The starting design is an 88-residue helical minibinder that rests its first and third helices against a low molecular weight protein arginine phosphatase from a Syntrophomonadaceae bacterium. Every structure and binding outcome here comes from computation rather than experiment.

Target sequence: MKKLLFVCSGNTCRSPMAKVIFQQLLSDKNNINITADSAGLFTSPGLPASDSAIRVMFDMGLDLSSHSSQVINESLMTEADLVLTMTREQRLYLAGQFPKKEYKIFTLGQFIGQTDRDIEDPYGRSLEMYRKSSQEIKEILIKVMNKLLDDKTAD

Starting binder: DRRELRRLHDEARALFAELERAHRAGRFDELRQHLARAEALQAQVDRFDDDADVRFAKFALAFLFRRLRPLLRAHERERRERERRRRR

Computed backbone of the complex, before any changes:
Amino acid sequence: MKKLLFVCSGNTCRSPMAKVIFQQLLSDKNNINITADSAGLFTSPGLPASDSAIRVMFDMGLDLSSHSSQVINESLMTEADLVLTMTREQRLYLAGQFPKKEYKIFTLGQFIGQTDRDIEDPYGRSLEMYRKSSQEIKEILIKVMNKLLDDKTAD
Amino acid sequence: DRRELRRLHDEARALFAELERAHRAGRFDELRQHLARAEALQAQVDRFDDDADVRFAKFALAFLFRRLRPLLRAHERERRERERRRRR
């Protein structure tokens, strides 16, 4: 019913990790009313997730090996109920491309009231940097989950 | 004009896909060529007056540079480290 879309630049590192982490959080709550997907601003369709992202997710018990990148487009933006970017620059770019949809575009940090919190790009860096990024993503996504569930019950 | 800016923007987006393929294949000479292409594109975009289309092209190029430069530096650091270990 409610569709979340996670967005980063390449859709091979941060946003695929966010998707599978959030899918696991939903599964842990037995939630069937929310779905998650991911897309990239500057990518091609059909790229696998980076090896380091797959490794870090595997270490967390999550399977990212079947990920296939997709390019952000009008259909994805229309179908999504909430769009969460990894950085403020990505949000600004995306809102400029889809100005009529700005009302549903936030960074992860903005959505939970932490407006200066961007997720650092681990691309081309060590496995430890991917681990750090994934940990920060998970911490924020727990708060995103709680906010979405509270908003449902608050009204 | 608009057609040229759109072409430059599309070319910058295409470089992201080529960056990913070259990096996965370990072809770092190609990544250096991609950096040179990105610098040439930036010079062409810089000739236009600031508007929404120019800002989109500049954002795409900024993301491209943020990926390319650290990747090349990390590769060069790893290569030097491997050479140092082999000489011991």
């Amino acid at each position: 019913m409610k569709k979340l879309l996670f967005v980063c630049s390449g859709n091979t590192c941060r946003s695929p990790m966010a998707k599978v982490i959030f899918q696991q959080l939903l599964s842990d709550k037995n939630n069937i009313n929310i779905t998650a997907d991911s897309a990239g601003l500057f990518t091609s369709p059909g790229l696998p997730a980076s090896d380091s992202a797959i490794r870090v997710m595997f270490d967390m018990g999550l399977d990212l090996s079947s990920h296939s990148s997709q390019v952000i487009n009008e259909s994805l933006m229309t179908e999504a109920d909430l769009v969460l970017t990894m950085t403020r620059e990505q949000r600004l770019y995306l809102a400029g491309q889809f100005p009529k949809k700005e009302y549903k575009i936030f960074t992860l940090g903005q959505f939970i009231g932490q407006t200066d919190r961007d997720i650092e790009d681990p691309y081309g860096r060590s496995l430890e940097m991917y681990r750090k990024s994934s940990q920060e993503i998970k911490e924020i996504l727990i708060k995103v989950m709680n906010k979405l569930l509270d908003d449902k019950t608050a009204d | 004009d608009r057609r040229e800016l759109r072409r430059l923007h599309d070319e910058a987006r295409a470089l992201f896909a080529e960056l990913e393929r070259a990096h996965r294949a370990g072809r770092f000479d190609e990544l250096r060529q991609h950096l040179a292409r990105a610098e040439a594109l930036q010079a062409q975009v810089d000739r236009f007056d600031d508007d929404a289309d120019v800002r989109f092209a500049k954002f795409a190029l900024a993301f491209l540079f943020r990926r390319l430069r650290p990747l090349l530096r990390a590769h060069e650091r790893e290569r030097r480290e491997r050479e140092r270990r082999r000489r011991r």

The binder gathers around the target's aromatic side chains. Its R13, F16, A60 and F63 surround target F42; its L19, E20, H23, R67 and L71 meet target Y123; and its H9, F56 and F59 meet target Y93. Each variant is made from the incumbent, the best design so far, and changed positions always belong to the binder.

Should the binder carry F to R at position 16 and R to H at position 67, its predicted affinity falls sharply. Binder F16 lay against target F42, while R67 formed a salt bridge with target D121. The variant cannot be placed reliably, so its new contacts are unknown.

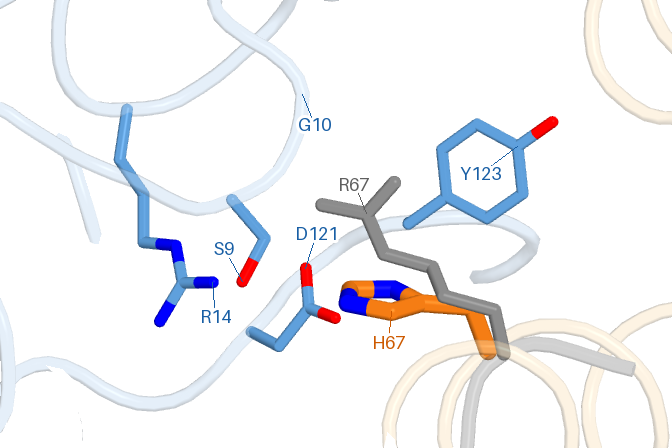
R to H at position 67, overlaid on the incumbent's pose near target R14, D121 and Y123, with the old side chain gray, the new one orange and target residues blue. The close-ups each come from a single predicted structure, whose polar contacts are dashed; the text follows the consensus of the predictions, so the two can differ.

Next come R to E at position 13 and A to L at position 74. Predicted verdict: a large loss. Binder R13 hydrogen-bonded to the backbone of target L41, whereas A74 only grazed target G124. An acid may suit that backbone poorly, but no dependable pose confirms this.

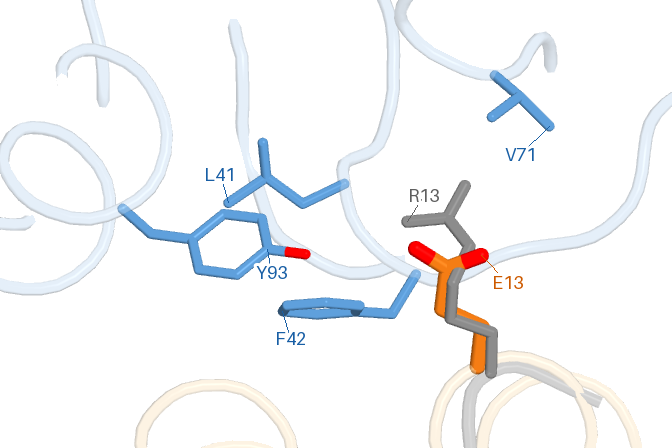
R to E at position 13, beside target L41 and F42.

Changing R to N at position 13 and A to M at position 60 greatly weakens predicted binding. Both original residues touched target F42. Methionine might crowd a space that fits alanine, though the placement is uncertain and either change could be responsible.

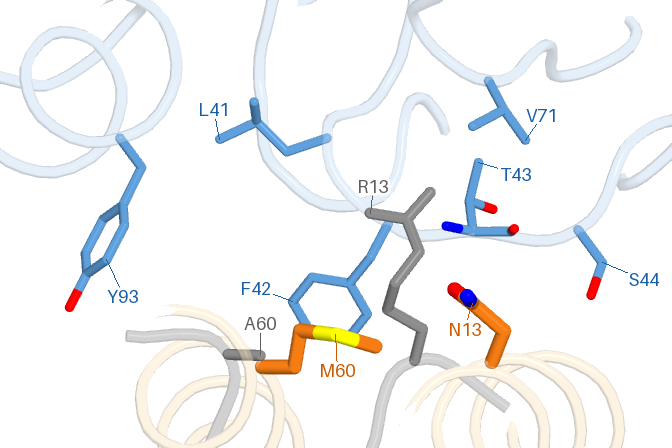
R to N at position 13 and A to M at position 60, around target F42.

With R to Q at position 13 and A to V at position 17, affinity is expected to hold about steady. Binder Q13 keeps arginine's contacts with target L41 and F42, suggesting that a positive charge is unnecessary here. Binder V17 reaches target T43, while L19 and E20 lose some packing. The starting design stays.

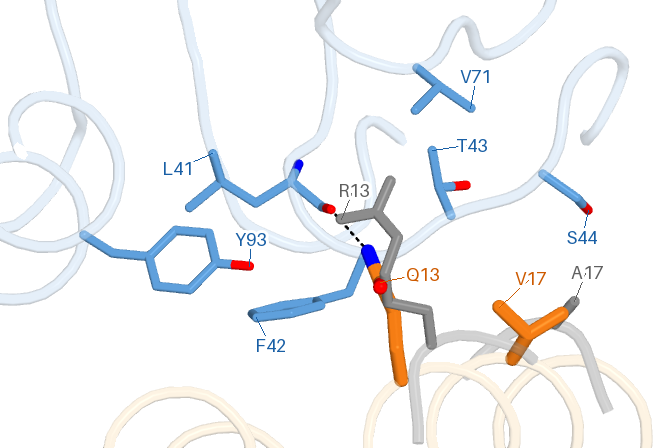
R to Q at position 13 and A to V at position 17, near target L41, F42 and T43.

For F to Y at position 59 with F to K at position 63, the computed verdict is a large loss. The original rings leaned on target Y93 and F42, respectively. Burying lysine's charge against an aromatic patch could be costly, but the variant has no trustworthy pose.

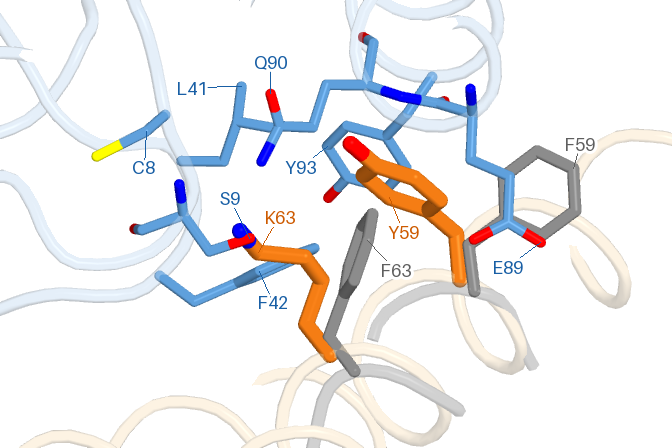
F to Y at position 59 and F to K at position 63, overlaid on the incumbent's pose near target F42 and Y93.

Combining R to E at position 13 with E to K at position 20 severely weakens modelled binding. Binder E20 touched target L47 and hydrogen-bonded to target Y123. The new contacts are unresolved, and the two charge reversals cannot be judged separately.

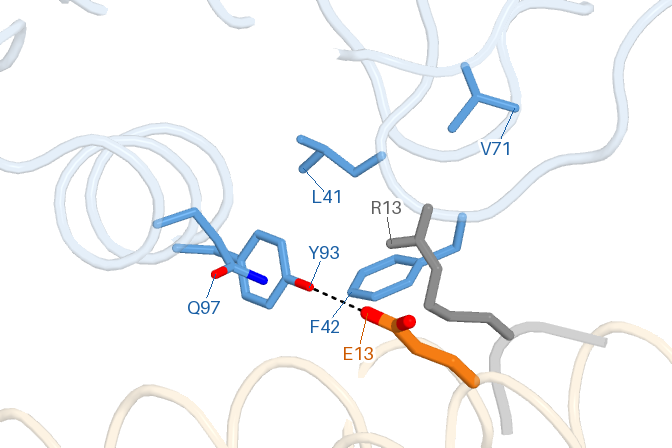
R to E at position 13, with target L41, F42 and Y93.

Should the binder take R to K at position 24 and R to H at position 67, its computed affinity drops steeply. Binder R24 hydrogen-bonded to the backbone of target P48. No reliable pose emerges; binder H67 has now featured in two large losses, though never alone.

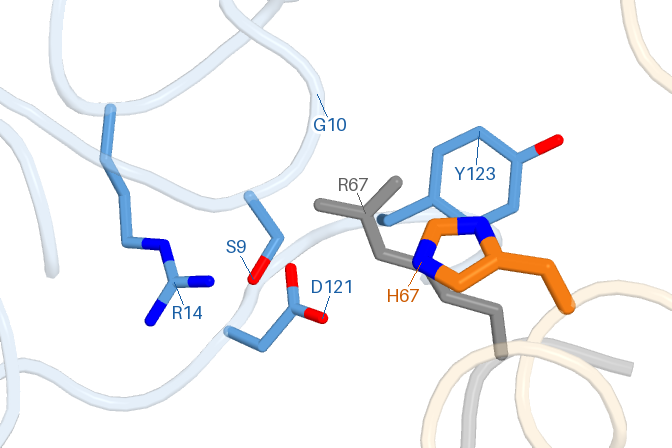
R to H at position 67, near target R14, D121 and Y123.

The next variant has H to R at position 23 and R to L at position 24. Predicted verdict: neutral. Binder R23 hydrogen-bonds to target Y123, where histidine packed. Binder L24 still rests against target P48 without the backbone bond, so nonpolar contact may suffice there. Neither change is kept.

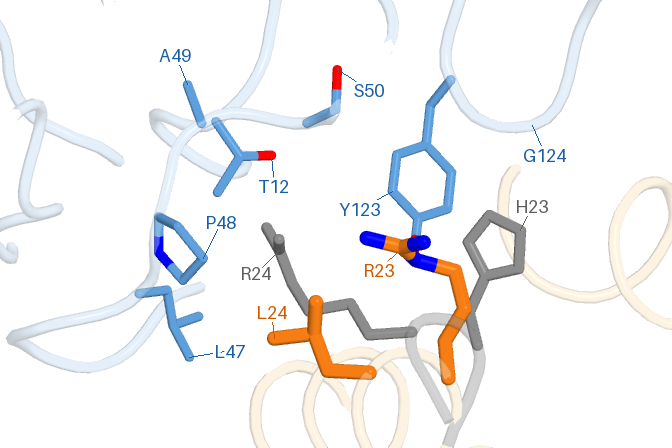
H to R at position 23 and R to L at position 24, near target P48 and Y123.

Changing F to Y at position 16 and E to Q at position 20 weakens predicted binding. One adds a hydroxyl to the ring that met target F42; the other neutralizes the carboxylate that bonded to target Y123. Both look conservative, yet the binder's placement becomes uncertain, leaving the cause open.

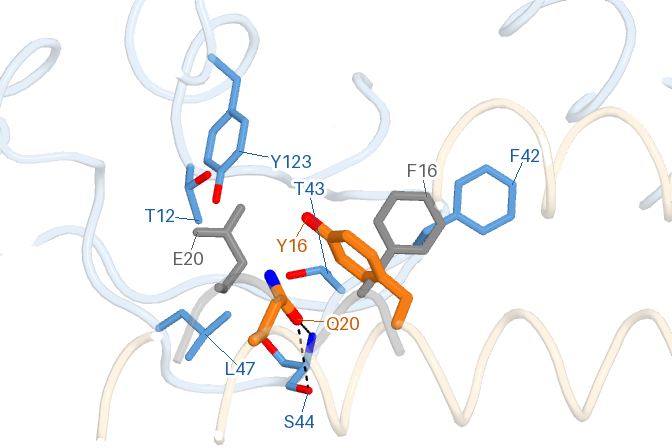
F to Y at position 16 and E to Q at position 20, near target F42, L47 and Y123.

Given R to L at position 24 and A to R at position 74, predicted affinity stays about level. Binder L24 spreads across target L47, P48 and S50, while R74 finds no lasting partner. Losses elsewhere, including binder E20's hydrogen bond to target Y123, may offset the new packing. The incumbent stands.

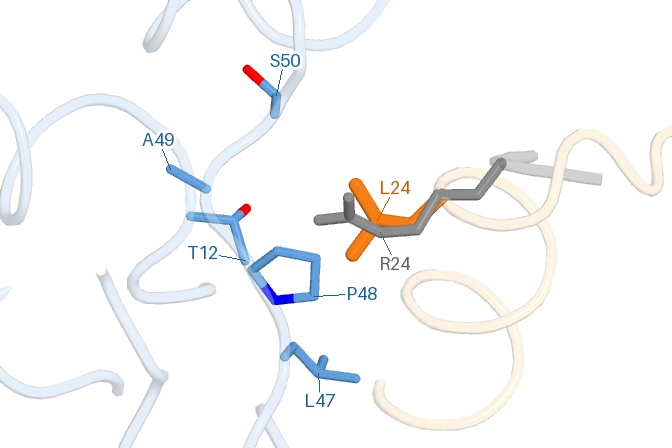
R to L at position 24, beside target L47, P48 and S50.

Now take F to A at position 56 and F to V at position 63. Predicted verdict: a large gain. These smaller third-helix residues still touch target Y93 and F42, respectively, although contact with target G96 goes. Binder H9 gains packing against target Y93, and F59 against target Q90, while binder R13 loses its backbone bond. Less bulk may let the helix settle more comfortably, but neither change can be credited alone. Both enter the new incumbent.

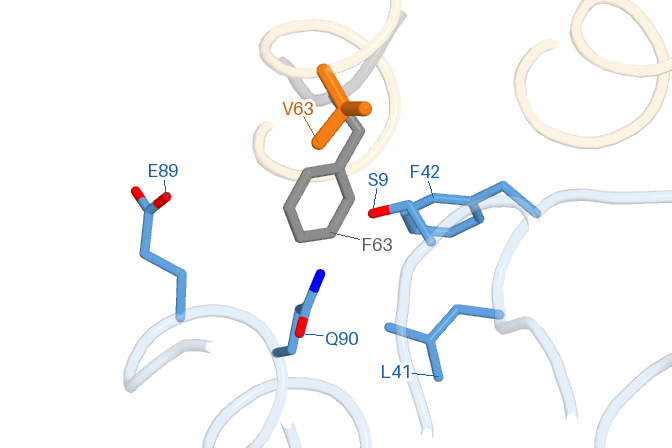
F to V at position 63, near target F42, E89 and Q90.

Changing E to K at position 20 and E to L at position 30 greatly weakens computed binding. Binder K20 keeps touching target L47 but lets go of target Y123, as do binder L19 and H23. Position 30, on the second helix, has no stable target contact either way, making lysine the likelier cause.

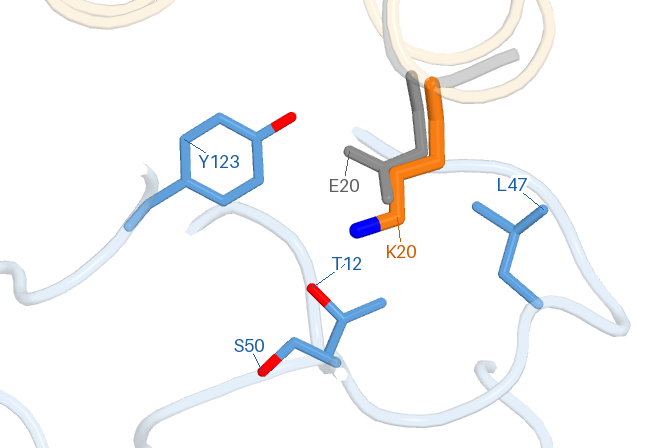
E to K at position 20, near target L47 and Y123.

Should the binder carry R to L at position 13 and L to M at position 19, its expected affinity hardly moves. Leucine covers target F42 as arginine did, suggesting that arginine's hydrocarbon stem was the useful part. Methionine preserves contact with target Y123, though binder H23 loses its packing there. The incumbent is unchanged.

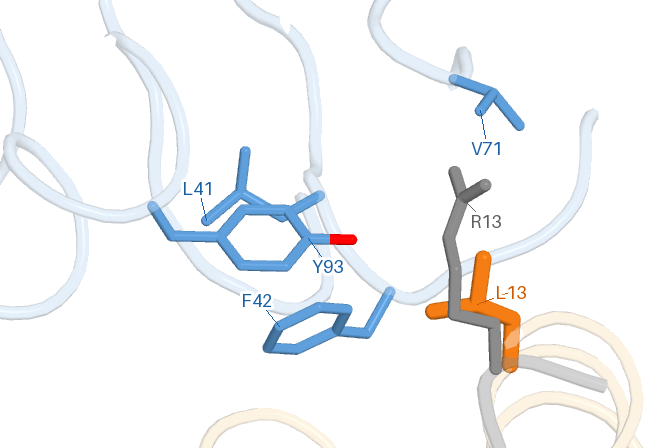
R to L at position 13, beside target L41 and F42.

For L to M at position 19 with E to K at position 20, the predicted verdict is a large loss. Binder M19 holds target Y123, but K20 leaves it to hydrogen-bond with the backbone of target G10. Binder R24 also loses its bond to target P48. A new hydrogen bond need not repay the contacts it displaces.

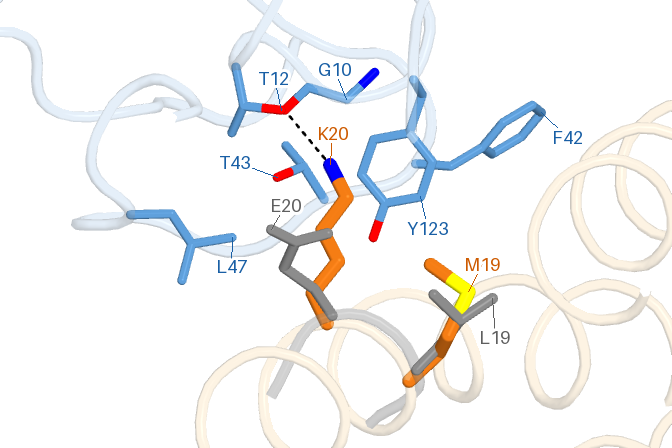
L to M at position 19 and E to K at position 20, near target G10, L47 and Y123.

Pairing L to M at position 19 with P to A at position 70 improves predicted binding. Binder A70 settles against target G124, where proline made no steady contact; M19 stays on target Y123, and L71 gains packing there. This comes despite binder H23 leaving that tyrosine and binder R66 losing its salt bridge to target E89. Proline disrupts helical hydrogen bonding, so alanine may regularize the third helix, though its effect is not isolated. Both changes are carried forward.

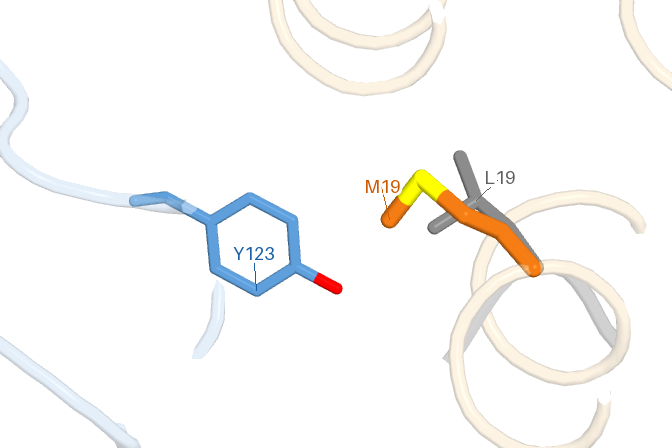
L to M at position 19, beside target Y123.

With R to Q at position 67 and R to E at position 73, modelled affinity holds roughly steady. Glutamine replaces the salt bridge to target D121 with a hydrogen bond and still touches target Y123. It also removes a positive charge near target R14, so lost attraction and relieved repulsion may cancel. Position 73 makes no lasting contact, and the incumbent stays.

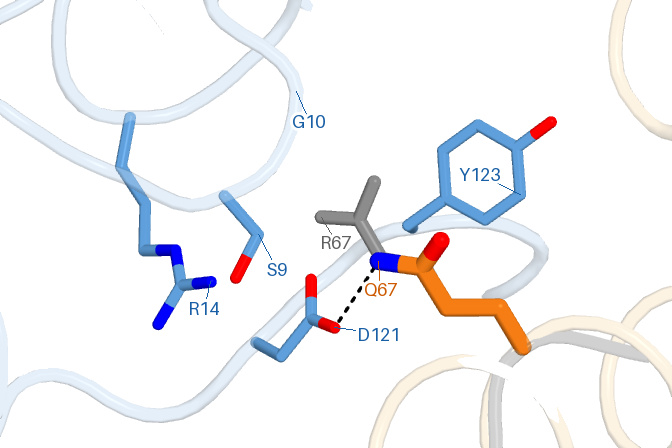
R to Q at position 67, near target R14, D121 and Y123.

Consider E to K at position 20 with R to Q at position 67. Predicted verdict: a large loss. Binder Q67 makes the same contacts as in the preceding variant, which points to K20. The lysine again loses target Y123, and binder R24 loses its bond to the backbone of target P48.

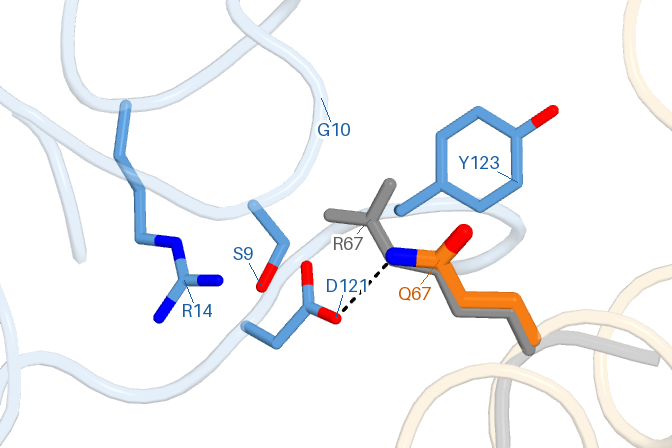
R to Q at position 67, with target S9, G10, R14, D121 and Y123.

The best design overall carries L to M at position 19, F to A at position 56, F to V at position 63 and P to A at position 70. Its interface is confidently modelled, and it is predicted to bind far better than the start.

Final binder: DRRELRRLHDEARALFAEMERAHRAGRFDELRQHLARAEALQAQVDRFDDDADVRAAKFALAVLFRRLRALLRAHERERRERERRRRR

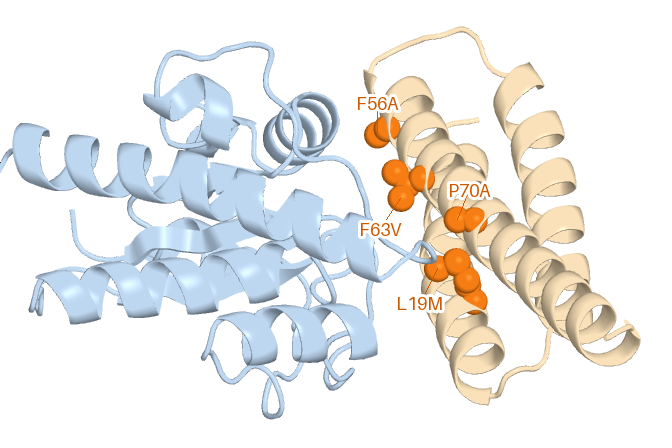
The final complex, with the target pale blue, the binder pale orange and side chains that differ from the start as orange spheres.

Against this target, the predictions favor close packing without excess bulk. Around target F42 and Y93, that means binder rings at 16 and 59, small nonpolar residues at 56, 60 and 63, and a hydrogen-bonding histidine at 9. Around target Y123 and G124, they favor glutamate at binder position 20, hydrophobic side chains at 19 and 71, and alanine at 70. There is more latitude elsewhere: position 13 accepts arginine, glutamine or leucine, position 24 arginine or leucine, and position 67 arginine or glutamine.

The clearest thing to avoid is lysine at binder position 20, which accompanies a large predicted loss every time. Glutamate at 13 and histidine at 67 are repeatedly disfavored too. Positive charge at 16 or 63 and extra bulk at 60 also look risky, although each of those warnings rests on a single variant with a second change.